# Reading a minibinder interface on a DUF6924 protein

The target was a DUF6924 domain-containing protein from Aspergillaceae, possibly a single domain of it: MSLIPIICTHEVSPTVITSILSKAYKASSKIDSPPNLILIMTADVAELQKYTEDSVTKLPVESLQYPFLGWDIGKIAQFLQENASDTIVDYTTFLVADEKTALDEDTLLLVYDIEGVQESIRLSARYANSEAVSVSVATKDVGELWTLADEDGVYRGGPQHPPPKKGGKAPRKQL

The starting design was a 64-residue minibinder: GNEREMKREMKILARFAEKYLRKGNHREYRKQAKEVAERLDALGFSAERFTRDFMKALEELKKQ

Backbone model:
């Protein structure tokens, strides 16, 4: 249960996936957190059961298969709950590389699903490894990430700086 | 002081993981883990560092 699956629902190139994972793993390495993500390139249940802790996706990603093209989040969650619960693949927390991933080349959708109650938040690549692990083991929840997401709905680490003050004009309402 | 509190919370969460999470009871694990997360937040711990250390501790327990 220690590897968090990445599911491609759209054709996202090996180069883009490599770039995303490189950013995620590099950011995690700065806090001594190991890579914990696994690309799922098969829908074959027997192959899922062969995964070990060493099956974490290594870089570069040289080729991809897309058995989950066009799947919605509900279908992915059902597949994982039915087929991954006795494997090292986390069946409640997963990342989706979707059409937006292909377009922006930098974001993944983090999904948490337990007993049919789904929550999701889009993450910039550098946070994909650390935030997925934290949600997976319940040290953060998706609601916390939403409160820190940017206006476009993407979590990029929360406020890095206070917003600039509006103009350098004199204070309003003196006296 | 704070490191002793962090170690205590880590042991509590590891017991919940053994009792519930390893047995597939994600609902009960999440319920209990939320209380741990709230106490850590009140203590001002970095969730990222706690999560990293917790995952290392779980791997060590798995090898026993």
């Amino acid at each position: 249960m220690s590897l968090i699956p990445i599911i491609c629902t759209h054709e996202v190139s090996p180069t883009v996936i490599t770039s995303i994972l490189s950013k995620a793993y590099k950011a995690s390495s700065k806090i001594d957190s190991p890579p914990n993500l696994i690309l799922i390139m098969t829908a074959d249940v027997a192959e899922l059961q062969k995964y070990t802790e060493d099956s974490v996706t290594k870089l570069p990603v040289e080729s991809l298969q897309y058995p989950f093209l066009g799947w919605d989040i509900g279908k992915i969650a059902q597949f994982l709950q039915e087929n991954a619960s006795d494997t090292i693949v986390d069946y409640t927390t997963f990342l989706v590389a979707d059409e937006k991933t292909a377009l922006d080349e930098d974001t993944l959708l983090l999904v948490y699903d337990i007993e049919g109650v789904q929550e999701s938040i889009r993450l910039s690549a550098r946070y994909a490894n650390s935030e997925a692990v934290s949600v997976s083991v319940a040290t953060k929840d998706v609601g916390e990430l939403w409160t820190l997401a940017d206006e476009d709905g993407v979590y990029r680490g929360g406020p890095q700086h206070p917003p600039p003050k509006k103009g350098g004009k004199a204070p309003r309402k003196q006296l | 002081g704070n490191e002793r509190e962090m170690k205590r919370e880590m042991k509590i969460l590891a017991r919940f993981a053994e009792k519930y999470l390893r047995k597939g009871n994600h609902r009960e694990y999440r319920k209990q883990a939320k209380e741990v997360a709230e106490r850590l937040d009140a203590l001002g711990f970095s969730a990222e560092r706690f999560t990293r250390d917790f995952m290392k501790a779980l791997e060590e327990l798995k090898k026993q």

All structures and binding effects described here were computed rather than measured.

The site centred on a target helix carrying V133, S134 and V137, and on the loop that followed it, A138 to D141. Target loops bearing Y91 and E115 lay beside the binder's second helix, while target I31 and D32 met its third. Each round made mutations in the best design so far, initially the starting design.

## Round 1: L13I/E48D/T51S

Binder L13, in the first helix, only grazed target T139. In the third helix, E48 sat near the like-charged target E131, while T51 rested on target V133 and S134 and hydrogen-bonded to S134 and T139. Adding L13I/E48D/T51S was predicted to make binding weaker.

The variant could not be placed reliably on the target. Serine keeps threonine's hydroxyl but lacks its methyl group, so lost packing was one plausible cause, although the three mutations could not be separated.

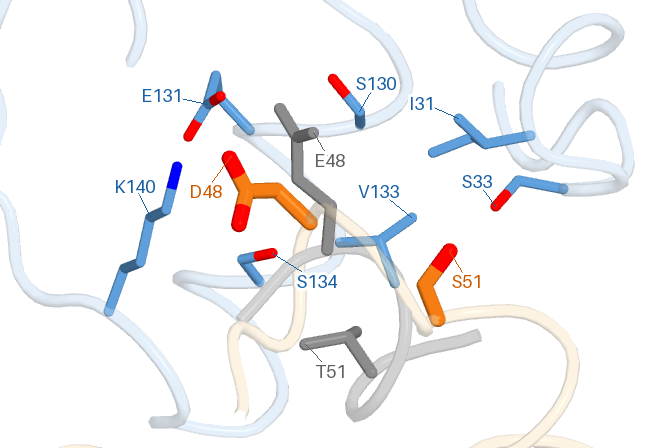
T51S and E48D laid onto the earlier pose near target E131, V133 and S134, with old side chains gray, new ones orange and target residues blue. Each close-up shows one of several predicted models, with close polar atoms joined by dashes; only those that persist from model to model count as bonds in the text.

## Round 2: E48Q/F54Y/K62R

Along the binder's third helix, E48 lay near target E131, F54 covered target V137, and K62 formed a salt bridge with target E53. Relative to the best design so far, E48Q/F54Y/K62R weakened the modelled association.

No dependable complex emerged. Any relief of charge repulsion may have been outweighed by the other changes, such as bringing a tyrosine hydroxyl to a hydrophobic contact.

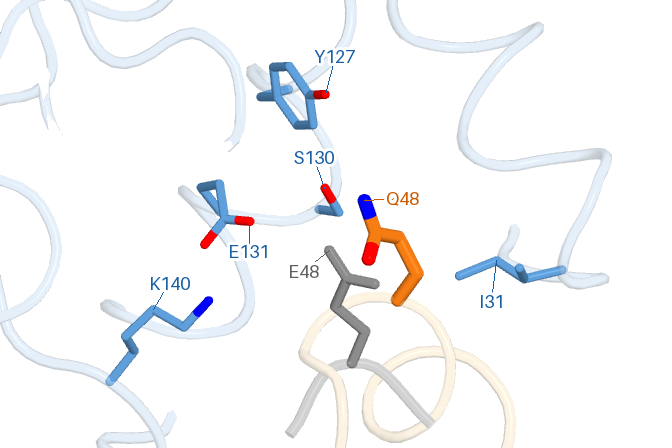
E48Q near target I31, E131 and K140.

## Round 3: M55Q

Binder M55, in the third helix, lay against target V133. The M55Q variant was predicted to be a weaker binder than the best design so far.

Its position on the target was uncertain. Glutamine has a similar reach to methionine but ends in a polar amide, so this design may have depended on a hydrophobic contact there.

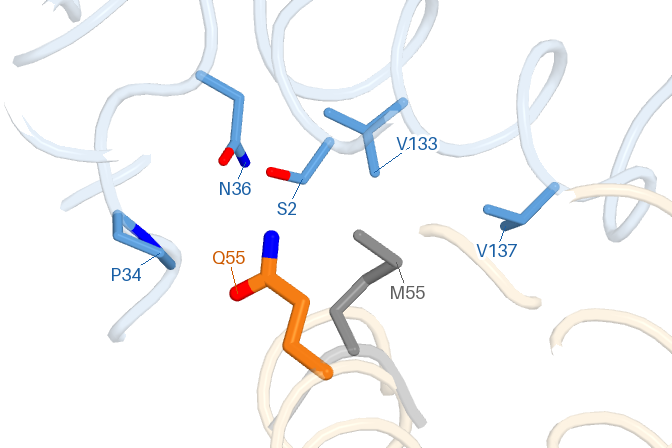
M55Q laid onto the earlier pose near target N36, V133 and V137.

## Round 4: H26N/Y29I/E48R

In the binder's second helix, H26 hydrogen-bonded to target Y91 and nestled among Y91, T92 and I114. Binder Y29 touched target V137 and hydrogen-bonded to its backbone, while E48 lay near target E131. H26N/Y29I/E48R left the binder's computed hold looser.

There was no trustworthy pose to inspect. Asparagine lacks histidine's ring and isoleucine lacks tyrosine's hydroxyl, losses that may have outweighed any attraction from the new arginine.

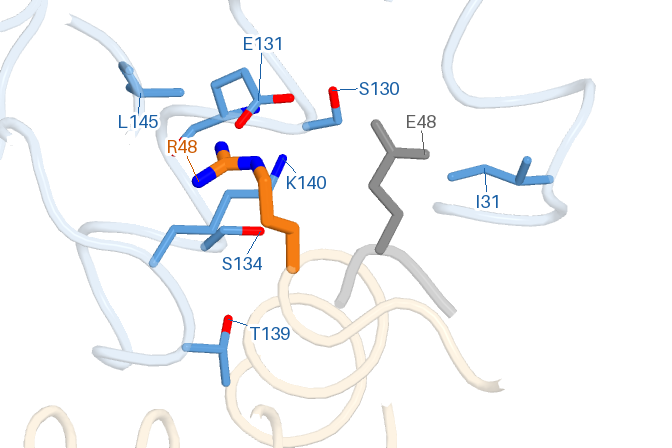
E48R laid onto the earlier pose near target I31, E131 and K140.

## Round 5: G24H/Y29H/F54Y

Binder G24, in the loop before the second helix, hydrogen-bonded through its backbone to target Y91. Binder Y29 and F54 both contacted target V137. Adding G24H/Y29H/F54Y was expected to weaken binding.

The new contacts could not be established. Glycine permits backbone angles that other residues resist, so the loop may have been strained, though either ring substitution could also have contributed.

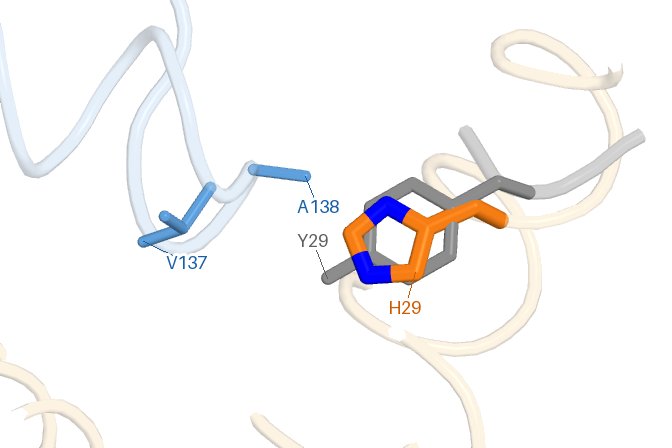
Y29H beside target V137 and A138.

## Round 6: A33L

Binder A33, in the second helix, only brushed target A138. Relative to the best design so far, A33L weakened the predicted association.

The variant found no convincing placement. A lightly touching alanine does not always mark an empty pocket, and leucine may have been too large to fit beside the target loop.

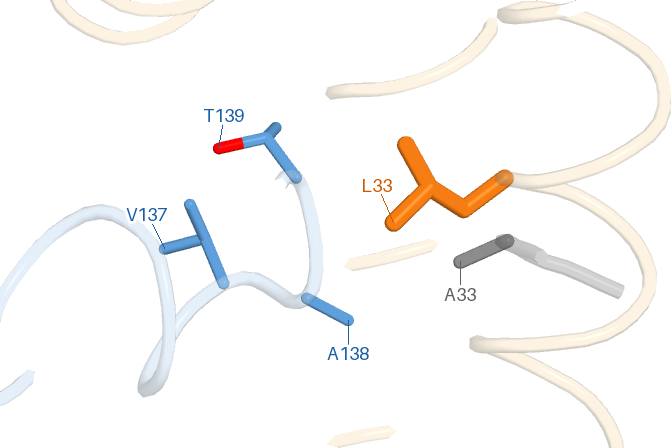
A33L beside target V137, A138 and T139.

## Round 7: M55F

This mutation replaced the third-helix methionine resting on target V133. In predicted binding, the M55F variant was about the same as the best design so far, and it was not kept.

The phenylalanine retained target V133 and reached S33 and P34, but the binder shifted. Among other changes, binder H26 gained packing on target D90, while T51 lost its hydrogen bond to target T139. The gains and losses apparently cancelled.

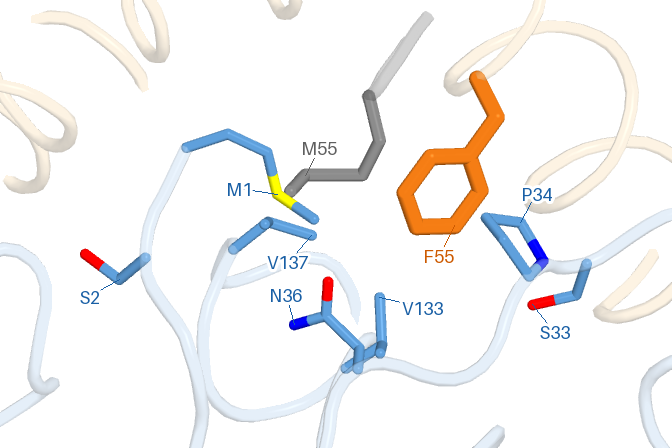
M55F among target S33, P34 and V133.

## Round 8: R52W

Binder R52, in the third helix, hydrogen-bonded to the backbone of target I31 and lay along D32 and S33. R52W left the modelled hold on the target looser.

No reliable arrangement was found. A rigid, largely hydrophobic indole probably suited this polar edge less well than a flexible, positively charged arginine.

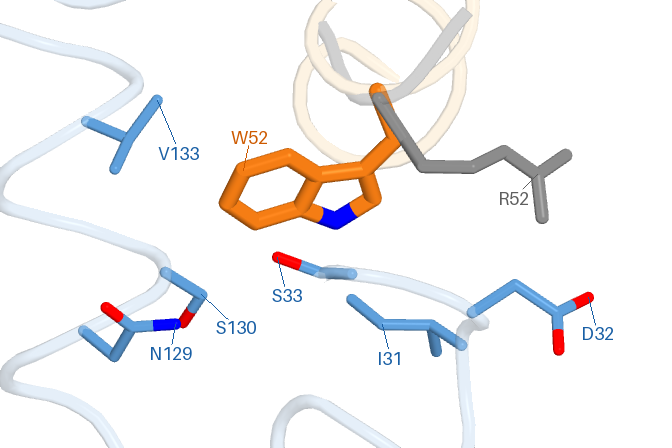
R52W beside target I31, D32 and S33.

## Round 9: Y29N

Binder Y29 reached from the second helix to target V137, supplying packing and a hydrogen bond to its backbone. Adding Y29N was predicted to make binding weaker.

The bound geometry remained unresolved. Asparagine can form hydrogen bonds, but it was probably too short to replace tyrosine in this design.

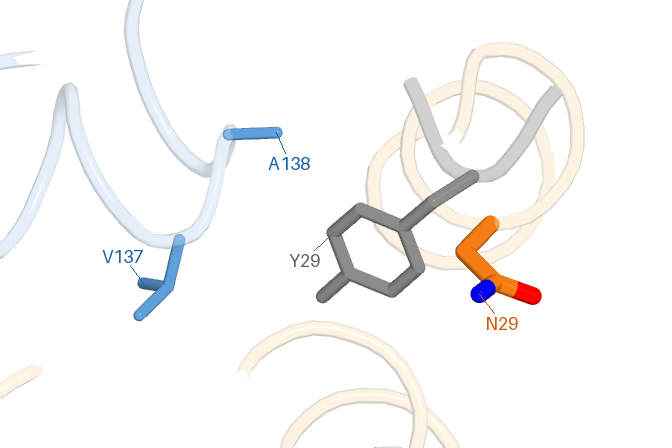
Y29N beside target V137 and A138.

## Round 10: R27E

Binder R27, early in the second helix, lay against target E115 in a salt bridge. Relative to the best design so far, still the starting sequence, R27E weakened the computed association.

Although the variant had no dependable pose, the chemistry suggested a simple cause: reversing the charge would turn an attractive pair into neighbouring carboxylates that repel.

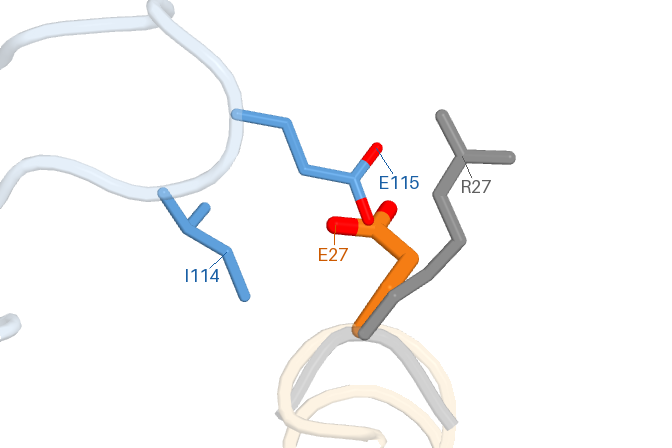
R27E laid onto the earlier pose near target I114 and E115.

## Round 11: A37K/F50I/L61W

Binder A37, in the second helix, skimmed target A138 and T139. In the third helix, F50 rested on target T139, and L61 had no consistent target contact. The A37K/F50I/L61W variant was predicted to be a far stronger binder and became the best design so far.

K37 now lay against target T139, which I50 hardly reached. Elsewhere, binder R30 gained a salt bridge with target D141, F54 met target T139, and L58 met target V137. Binder Y29 lost its packing and hydrogen bond at target V137, and A47 left target K140.

A longer side chain at 37 and a smaller one at 50 may have let the helices settle better around the target loop. W61 still made no consistent contact, so any contribution was probably indirect. No single mutation could be credited.

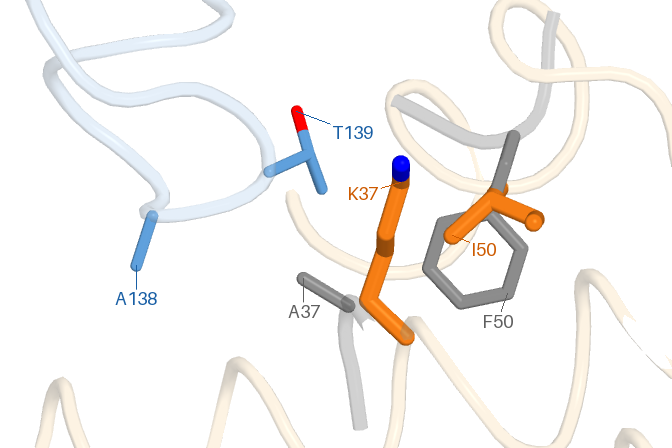
A37K and F50I beside target A138 and T139.

## Round 12: K37P/L58W/E59A

Binder K37 contacted target T139, L58 contacted target V137, and E59 touched target M1 near the like-charged E53. K37P/L58W/E59A left the predicted hold far looser.

P37 still touched target T139, but W58 met target M1 instead of V137, and A59 made no steady contact. The binder shifted, losing its H26 hydrogen bond to target Y91 and its R30 salt bridge to target D141. Proline may have distorted the second helix, or tryptophan may have displaced the third.

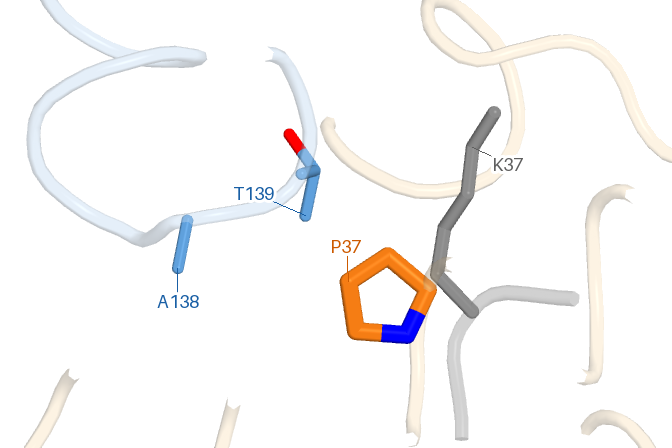
K37P beside target A138 and T139.

## Round 13: R30I/L58E/E59Q

Binder R30, in the second helix, lay against target Y112 and A138, hydrogen-bonded to the backbones of V135 and K140, and paired with D141. Binder L58 and E59 touched target V137 and M1, respectively. Adding R30I/L58E/E59Q was expected to make binding weaker.

The new side chains made only glancing contacts, and the pose moved. Binder Y29 regained its grip on target V137, as it had in round 12, without rescuing the design. Likely costs were the loss of arginine's polar network and the replacement of a hydrophobic leucine with a charge.

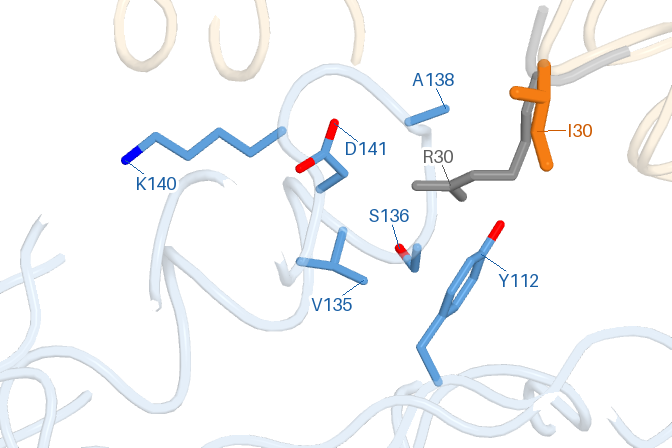
R30I among target Y112, V135, A138, K140 and D141.

## Round 14: H26L/Y29L/R52Y

Binder H26 hydrogen-bonded to target Y91 and leaned on Y91 and I114, while Y29 only skimmed target V137 and A138. Binder R52 hydrogen-bonded to the backbone of target I31 and touched D32. The H26L/Y29L/R52Y variant was predicted to be a far weaker binder than the best design so far.

It could not be positioned with confidence. Disrupting hydrogen bonds from both helices at once was a plausible cause, though the share of each mutation remained unknown.

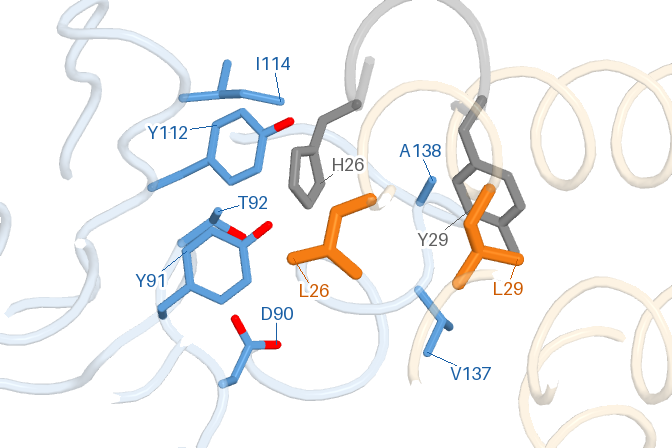
H26L and Y29L near target Y91, I114, V137 and A138.

## Round 15: K34Y

Binder K34, in the second helix, formed a salt bridge with target D141. K34Y left the computed hold on the target looser.

The tyrosine lay against target D141 and E144 and hydrogen-bonded to E144, while binder R27 gained contact with target I114. Despite these additions, the acidic patch appeared to prefer a positive charge to a neutral ring.

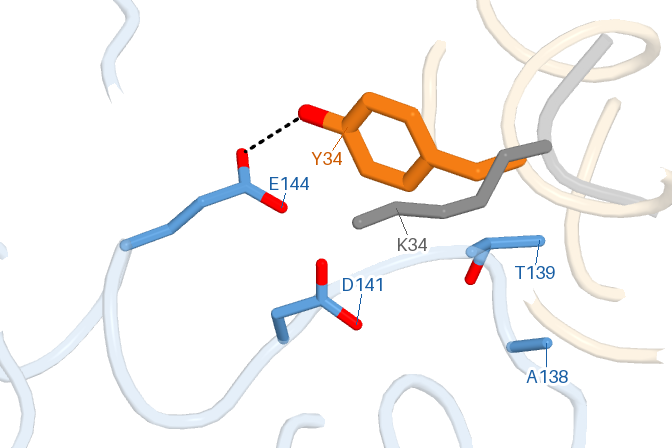
K34Y beside target D141 and E144.

## Round 16: M55Q

Binder M55 still rested on target V133, now in a design carrying A37K/F50I/L61W. Adding M55Q was predicted to make binding tighter, and the variant became the best design so far.

Q55 hydrogen-bonded to target N36 and lay against V137. The same mutation had fared worse in round 3, so its value depended on the rest of the binder. The round 11 changes may have positioned the amide where a hydrogen bond could repay the cost of leaving water.

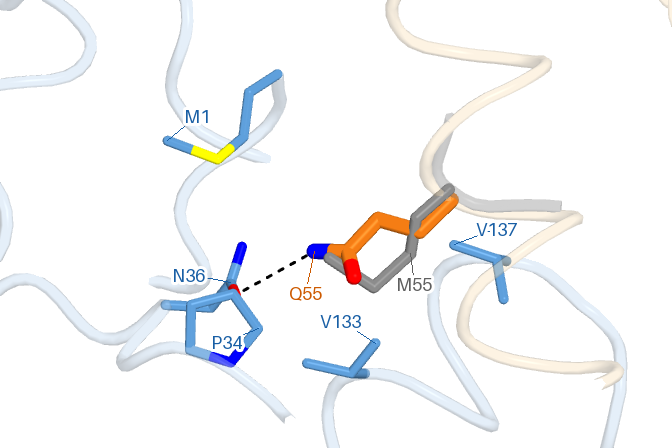
M55Q among target N36, V133 and V137.

## Round 17: A33M/E48M/Q55W

Binder A33 brushed target A138, E48 now rested on target I31, and Q55 engaged target N36 and V137. Relative to the best design so far, A33M/E48M/Q55W greatly weakened the modelled association.

No credible complex emerged. Crowding at position 33 would agree with round 6, and tryptophan may have broken the bond to target N36, but neither effect was isolated.

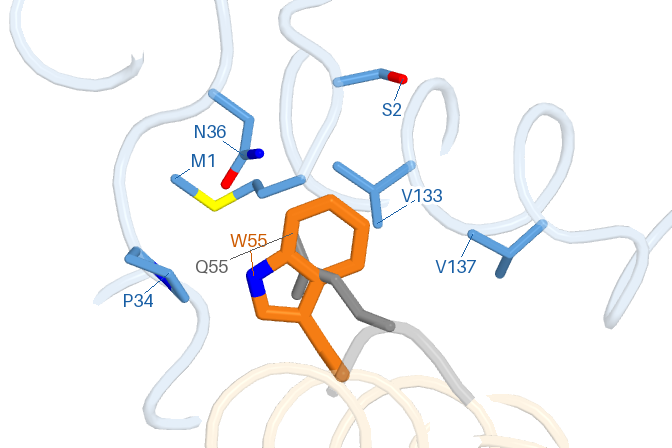
Q55W near target P34, N36, V133 and V137.

## Round 18: K34R

In the current design, binder K34 only grazed target D141. The K34R variant was about equal to the best design so far in predicted binding and was not carried forward.

R34 formed a salt bridge with target D141. The contacts did not explain why this brought no clear gain, though lysine may already have supplied much of the attraction.

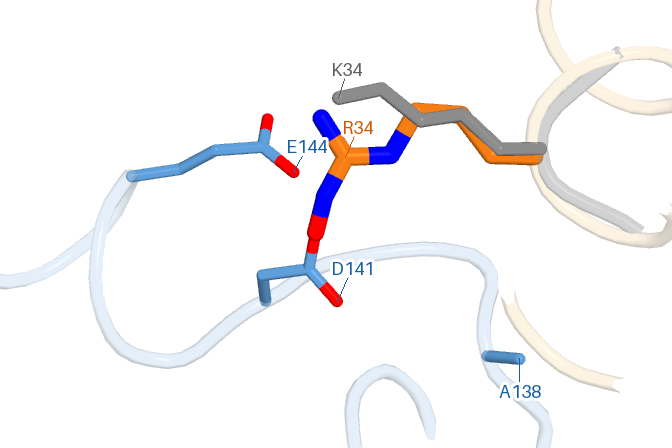
K34R beside target A138, D141 and E144.

## The resulting design and what the target wants

The best design overall came from round 16 and carried A37K/F50I/M55Q/L61W: GNEREMKREMKILARFAEKYLRKGNHREYRKQAKEVKERLDALGFSAERITRDFQKALEEWKKQ

It was predicted to bind far better than the starting design, and its interface was modelled with confidence.

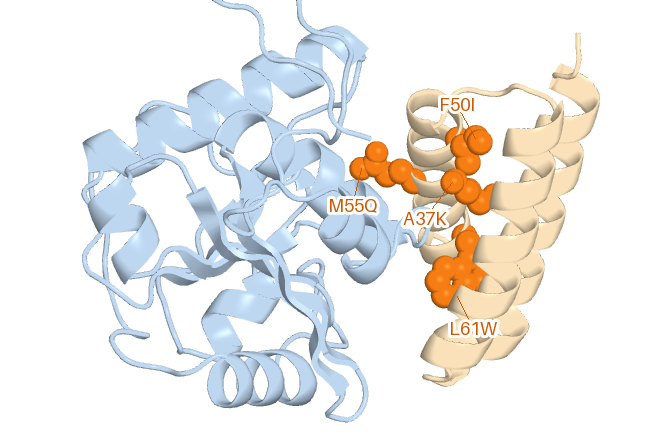
The whole final complex, with the target pale blue, the binder pale orange and the side chains of A37K/F50I/M55Q/L61W as orange spheres.

On the binder's second helix, the predictions favored polar and positive side chains. These were histidine at 26 against target Y91 and I114, arginine at 27 for target E115, and arginine at 30 for target D141 and the nearby backbone. Position 34 accepted lysine or arginine. Lysine at 37, against target T139, was favored as part of a set with I50 and W61.

On the third helix, they favored hydrophobic cover for target V137 from binder F54 and L58, bordered by hydrogen bonds from T51 to target T139 and from K62 to target S2. Support for these came from contacts and combined mutations. Single mutations favored arginine over tryptophan at 52, which finally rested on target P34, and glutamine at 55 for target N36, though only with the round 11 set present.

The predictions argued against a negative charge facing target E115, bulk at binder position 33, a neutral ring at 34 and, in the starting design, a short side chain at 29. Combined mutations also cast doubt on proline at 37 and on tryptophan or glutamate at 58. Extra contacts alone were not enough: the favored designs matched the target's acidic residues and covered its hydrophobic helix while preserving the surrounding polar anchors.